Engineer: What is the target?

Analyst: An ArsR family transcriptional regulator from Sphingomonadales, possibly just one domain of it.

Engineer: Here is the target sequence: MQGEQVWAVDALQALGHETRLTVFRMLVKAGPDGMMAGEIAQGCGVPPSTMSHHLANLERAGLATSERESRVIRYRADYAGMRSLLGFLMEDCCQGDPRLCADFSEITACKP

And the starting design, a 64-residue minibinder: SKQEAEDDAFVTRMHDQMVKGKEPPSREDTMRFVRIHRRSPRLLMKAVRMILGDAAPILLKKVF

Structure prediction before any mutation:
């Protein structure tokens, strides 16, 4: 298994948990401001120590970043990490089938 | 086709495990998921929407 494939598998396994997937979706919807770790734990209804483990897992997998702000830690979705994951999954598509690039544009065209 | 139906069924089970499960899928299943989506752009976009829900368009606009 090549290094990018190993990392992609690890990233998908990090997302493959109901709590971590919920957290990742919350961070994406929060946008560039992200969320404080305490807000995330409260929103998911899990103890802070449990949430800290999940956030560390996501960060280790390249799906979240953290920043210390005085006495709190703020997490954000790692869009560079997700770009790498999706780019890896699309690599054969983009190289061999231009229609896949067009389908991608349709999905991002922001329909209600 | 029979292969497309089998791939669709697997992706559906995988999505349910990822969204509702308390343990990650096996590495073998995860590698199969990767193989299926690298060869099927239709299934990849379906998986992105199924896994990310209403976050999917937000994420896709940010990363692409």
């Amino acid at each position: 298994m090549q290094g990018e494939q190993v990392w992609a598998v690890d990233a998908l396994q990090a997302l493959g948990h109901e709590t971590r997937l919920t957290v990742f979706r919350m961070l994406v919807k929060a946008g560039p401001d992200g969320m404080m770790a305490g807000e995330i734990a409260q929103g998911c209804g899990v103890p802070p120590s449990t949430m800290s483990h999940h956030l560390a897992n996501l960060e280790r997998a390249g799906l979240a970043t953290s920043e210390r702000e005085s006495r709190v830690i703020r997490y954000r979705a790692d869009y560079a990490g997700m770009r790498s994951l999706l780019g890896f999954l699309m690599e054969d598509c983009c190289q061999g089938d231009p229609r896949l690039c067009a389908d991608f544009s349709e999905i991002t065209a922001c329909k209600p | 086709s029979k292969q497309e139906a089998e791939d669709d069924a697997f992706v559906t089970r995988m999505h349910d495990q990822m969204v509702k499960g308390k343990e990650p899928p096996s590495r073998e299943d995860t590698m199969r998921f990767v193989r299926i989506h690298r060869r099927s752009p239709r299934l990849l976009m379906k998986a992105v929407r199924m896994i990310l829900g209403d976050a999917a368009p937000i994420l896709l606009k940010k990363v692409f």

Where does it sit?

Analyst: Across a mostly helical surface, where the target's Leu12, Leu21, Phe24, Leu89 and Phe104 offer hydrophobic contact and its Asp10, Glu18, Lys29 and Glu91 offer charge. All structures and binding effects here are computational predictions, with no experimental measurements behind them.

Engineer: What does M45Q do in the binder's third helix?

Analyst: The modelled interaction is essentially unchanged. Met45 lies against the target's Phe104 and Ile107, while glutamine keeps Phe104 and exchanges Ile107 for Asp103. This patch seems to accept a polar side chain of similar length. The starting design remains the current lead.

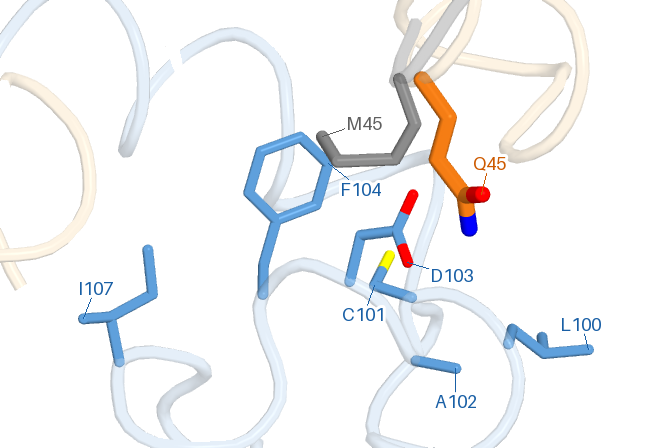
M45Q near the target's Asp103, Phe104 and Ile107, with the old side chain gray, the new one orange and target residues blue. Dashes in these pictures mark polar contacts in a single prediction; the text counts only contacts that most of the models share.

Engineer: How about K61A/F64L, at the binder's C-terminal end?

Analyst: It makes no real difference to the modelled interaction. Alanine gives up most of Lys61's contact with the target's Thr108. Leucine keeps Phe64's partners Met90 and Phe104 but loses Leu86, so the smaller hydrophobe may cover enough. Neither replacement is kept.

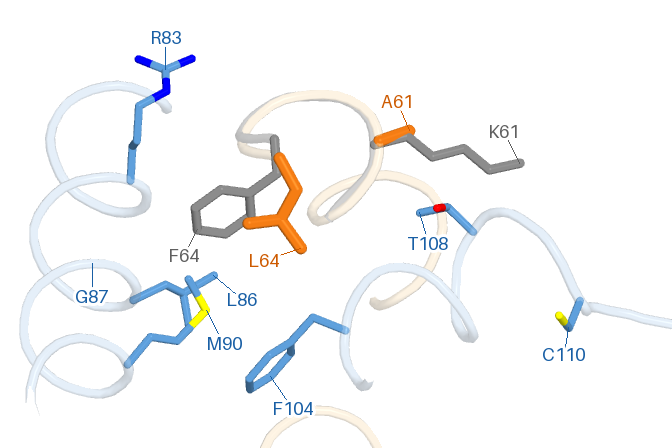
K61A/F64L with the target's Leu86, Met90, Phe104 and Thr108.

Engineer: And P41M, in the third helix?

Analyst: The modelled interaction holds level. Pro41 rests on the target's Cys93 and Leu100, whereas the longer methionine reaches Met90, Cys93, Cys94 and Cys101. That wider reach brings no evident benefit, and proline stays.

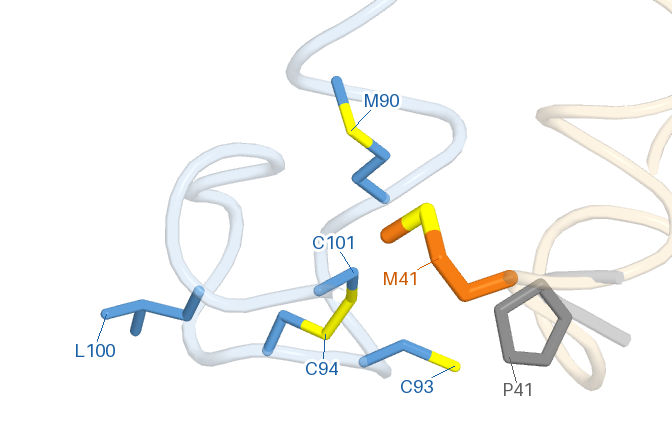
P41M among the target's Met90, Cys93, Cys94, Leu100 and Cys101.

Engineer: What happens with T30L/R38T in the second helix?

Analyst: The modelled interaction gets weaker, and the pair is dropped. In the current lead, Thr30 nestles against the target's Val9, Leu12 and Gln13. Arg38 lies along Phe88 and Leu89, hydrogen-bonds to the Phe88 backbone and forms a salt bridge with Glu91. The variant cannot be placed reliably, so its contacts are unknown. Crowding by leucine or loss of arginine's charge could each contribute.

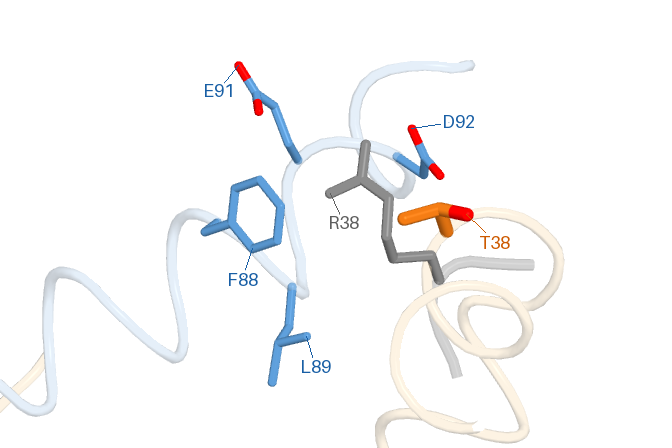
R38T, from T30L/R38T, with the target's Phe88, Leu89, Glu91 and Asp92.

Engineer: What about E23N, in the loop after the first helix?

Analyst: No appreciable change in the modelled interaction follows. Glutamate and asparagine both only graze the target's Gly16 and His17, so the charge probably matters little here. Glu23 stays.

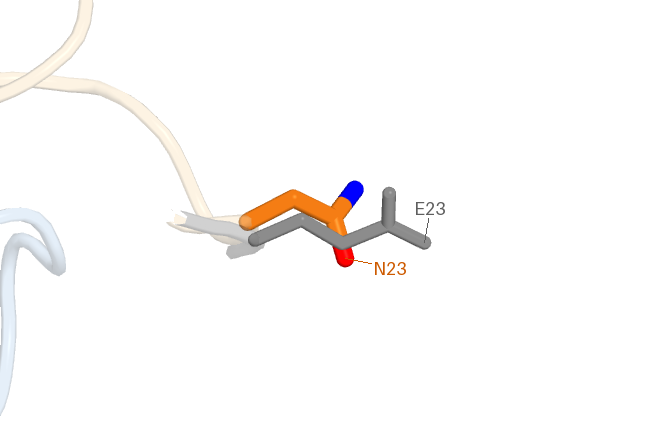
E23N, with no target residue close enough to be drawn.

Engineer: And S26N/M50L, in that loop and the third helix?

Analyst: The modelled interaction stays about the same. Position 26 only skims the target's Gln13 with either side chain. Met50's backbone hydrogen bond to the target's Arg25 fades with leucine, while the binder's Phe64 picks up Arg83 and Pro98. Those shifts may offset each other, and the pair is not adopted.

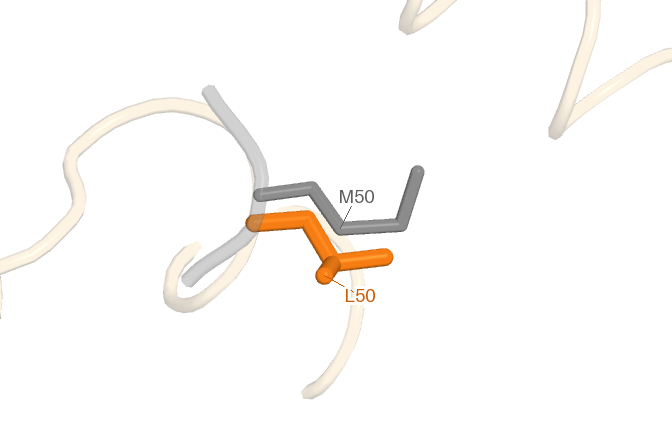
M50L, from S26N/M50L, with no target residue near enough to be drawn.

Engineer: What comes of R42K in the third helix?

Analyst: The modelled interaction gets stronger, and this becomes the current lead. Arg42 has no consistent partner, and lysine only brushes the target's Asp103. Meanwhile the binder's Pro41 loses Leu100 and its Met45 loses Phe104. Attraction between lysine and aspartate is conceivable, but the contacts do not really explain the gain.

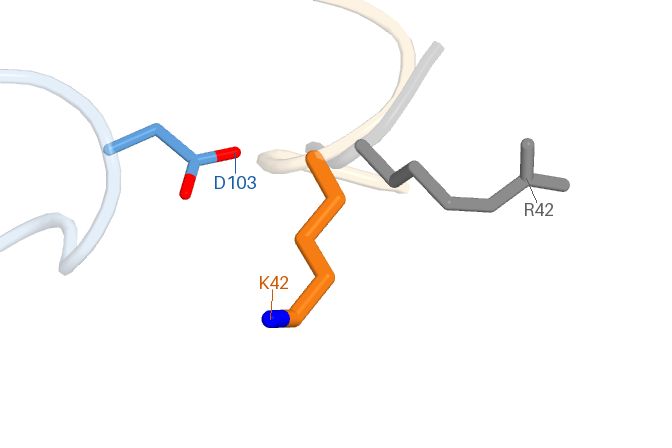
R42K near the target's Asp103.

Engineer: How does K20L/V48N fare, in the first and third helices?

Analyst: The modelled interaction gets much weaker, so both are discarded. Lys20 sits at the fringe of the target's Glu18, and Val48 at the fringe of Leu86. The variant has no dependable placement to inspect. Removing a positive charge near glutamate could hurt, as could putting helix-unfriendly asparagine near leucine, but the effects cannot be separated.

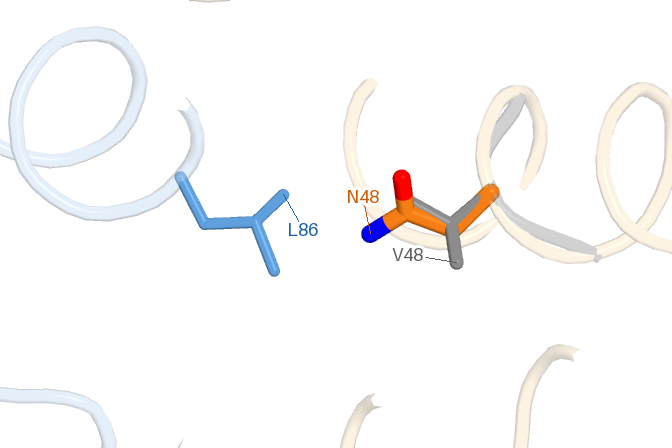
V48N, from K20L/V48N, near the target's Leu86.

Engineer: What about L44R/I51Y, both in the third helix?

Analyst: The modelled interaction comes out roughly even, although the binder shifts position. Leu44 touches the target's Leu89 and Met90, while arginine instead meets Glu91 and hydrogen-bonds to its backbone. Tyrosine exchanges Ile51's contact with Leu21 for Leu12, Leu15 and Leu89, keeping the backbone bond to Arg25. The larger side chains appear to be accommodated by repositioning. The current lead stands.

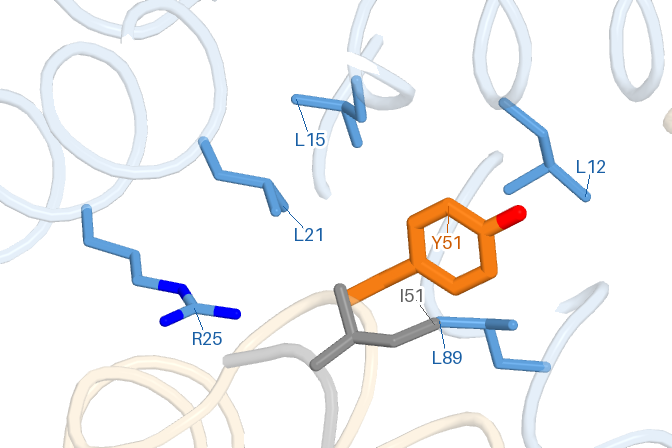
I51Y, from L44R/I51Y, with the old binder laid onto the new pose beside the target's Leu12, Leu15, Leu21, Arg25 and Leu89.

Engineer: And F33L/V48D, in the second and third helices?

Analyst: This leaves the modelled interaction about where it was, and it is not carried forward. Phe33's faint contact with the target's Leu12 disappears with leucine. Aspartate at 48 meets Phe104, where valine only approached Leu86. Since a charged residue is tolerated here, polarity at 48 alone seems a poor explanation for the K20L/V48N result.

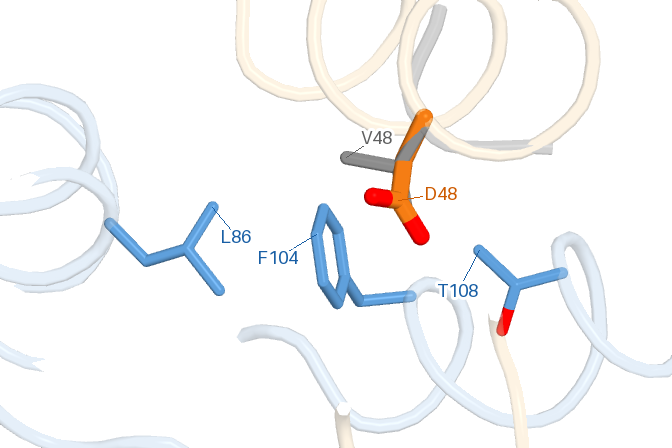
V48D, from F33L/V48D, with the target's Leu86, Phe104 and Thr108.

Engineer: What does P25A/A55I do, in the first loop and fourth helix?

Analyst: The modelled interaction gets far weaker. Ala25 keeps proline's backbone bond to the target's Gln13 but loses Gly16. Isoleucine adds Phe24 and Lys29 to Ala55's partners, Arg25 and Val28. Elsewhere, the binder's Val19, Gly21 and Pro24 lose their holds on Leu21, Glu18 and Gln13. The loop may slacken without proline, or isoleucine's bulk may lever the binder away. Neither is kept.

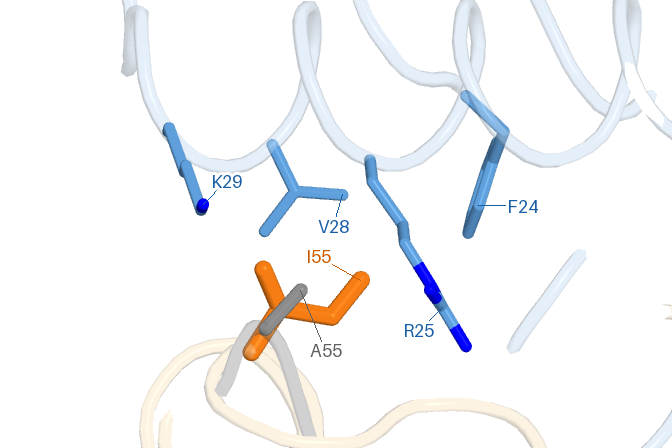
A55I, from P25A/A55I, beside the target's Phe24, Arg25, Val28 and Lys29.

Engineer: How about R27L/M45Q, in the second and third helices?

Analyst: The result is a much weaker modelled interaction, and the current lead is unchanged. Leucine retains Arg27's contact with the target's Val9 but cannot make its salt bridge to Asp10 or its hydrogen bond to Gln13. Glutamine at 45 loses Asp103 and most contact with Ile107. M45Q alone was neutral, which points toward R27L, though that round used the starting design.

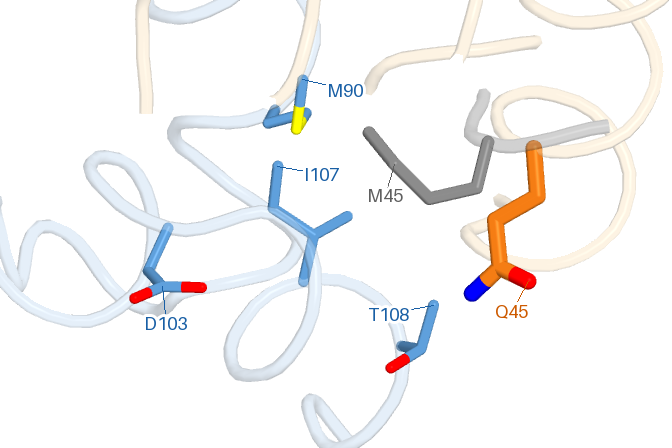
M45Q, from R27L/M45Q, with the target's Met90, Asp103, Ile107 and Thr108.

Engineer: What does R38V do by itself in the second helix?

Analyst: It makes the modelled interaction weaker, so arginine stays. In the current lead, Arg38 forms salt bridges with the target's Glu91 and Asp92, besides bonding to the Phe88 backbone and lying along Phe88 and Leu89. Valine retains only Leu89. It is presumably too short and too nonpolar for this acidic edge.

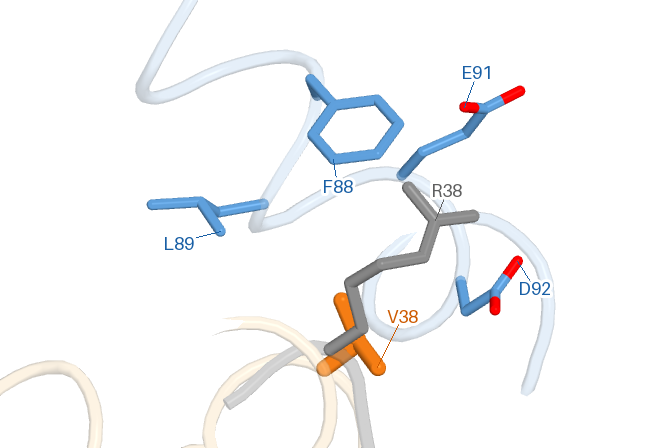
R38V with the target's Phe88, Leu89, Glu91 and Asp92.

Engineer: And R38F at the same position?

Analyst: Again the modelled interaction gets weaker, and the replacement is set aside. Phenylalanine touches the target's Asp92 but supplies neither the salt bridges nor the hydrogen bond. The binder's Val19 and Ile51 also lose Leu21. With small and large hydrophobes both falling short, arginine's charge and hydrogen bonding look more important than bulk.

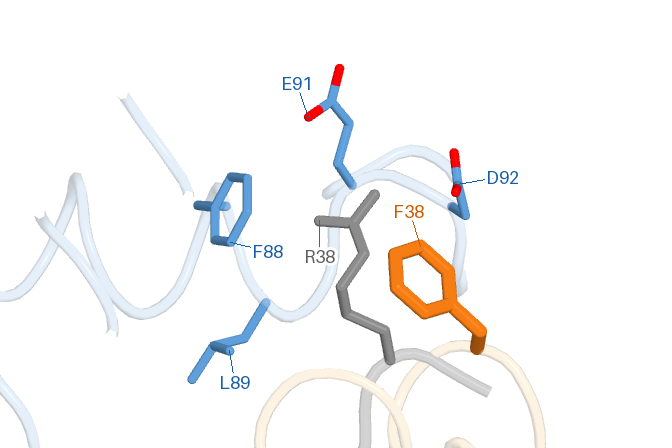
R38F with the target's Phe88, Leu89, Glu91 and Asp92.

Engineer: What about V19L/V63I, in the first and fourth helices?

Analyst: The modelled interaction gets stronger, and both join Lys42 in the current lead. Leucine at 19 meets the target's Leu21, as valine did. Isoleucine at 63 keeps Tyr79, Arg83 and the backbone bond to Arg83, and adds Met82. Each gains one carbon, plausibly filling space against a nonpolar surface, but their shares of the improvement are unknown.

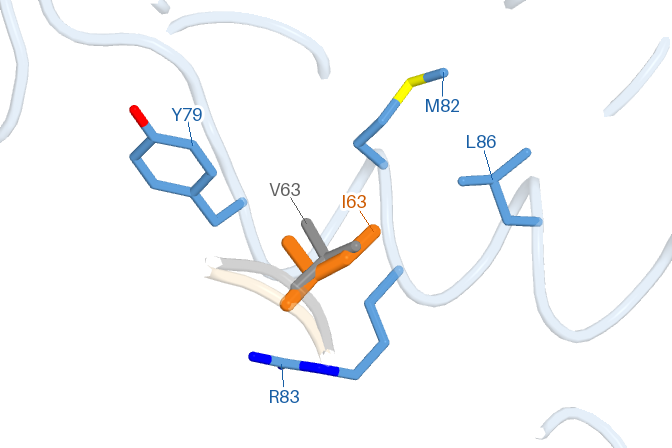
V63I, from V19L/V63I, with the target's Tyr79, Met82, Arg83 and Leu86.

Engineer: And V34I/I51L, in the second and third helices?

Analyst: A stronger modelled interaction results, and the pair enters the current lead. Val34 touches the target's Phe88 and Leu89, while isoleucine gives up Phe88, keeps Leu89 and reaches Ala8, Val9 and Leu12. Leucine at 51 preserves the Leu21 contact and the backbone bond to Arg25, and the binder's Phe64 gains Arg83. Better hydrophobic filling at 34 is plausible, but neither replacement is tested alone.

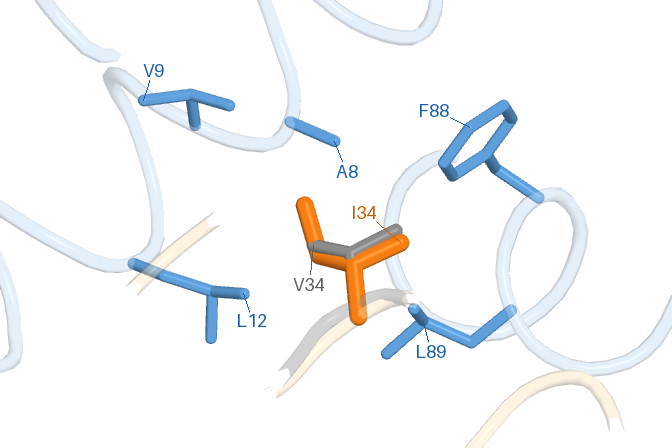
V34I, from V34I/I51L, among the target's Ala8, Val9, Leu12, Phe88 and Leu89.

Engineer: Which design is best overall?

Analyst: The one carrying V19L/V34I/R42K/I51L/V63I. Its modelled interaction is far stronger than the starting design's, and its interface is confidently predicted. Its sequence is: SKQEAEDDAFVTRMHDQMLKGKEPPSREDTMRFIRIHRRSPKLLMKAVRMLLGDAAPILLKKIF

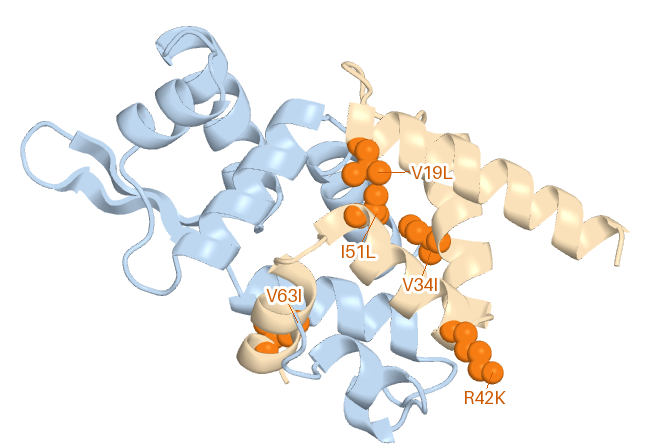
The final complex, with the target pale blue, the binder pale orange and side chains that differ from the start as orange spheres.

Engineer: So what does this target want from a binder?

Analyst: The predictions favor hydrophobic contact flanked by matched charges. The binder's Leu19 and Leu51 cover the target's Leu21, Ile34 spans Val9, Leu12 and Leu89, and Leu59 and Ile63 meet Tyr79. Modest aliphatic changes at 19, 34, 51 and 63 help in pairs.

The clearest preference is for arginine at binder position 38, facing the target's Glu91 and Asp92, and probably at 27, facing Asp10. The binder's Lys22 and Asp54 also pair with Glu18 and Lys29, though neither is varied. Lysine is favored over arginine at 42, for unclear reasons.

The predictions argue against hydrophobes in place of Arg38 and probably Arg27, and against the combinations T30L/R38T, K20L/V48N and P25A/A55I. Extra contacts alone are no guide, since the wider reach at 41 brings no predicted gain and that at 55 accompanies a large predicted loss.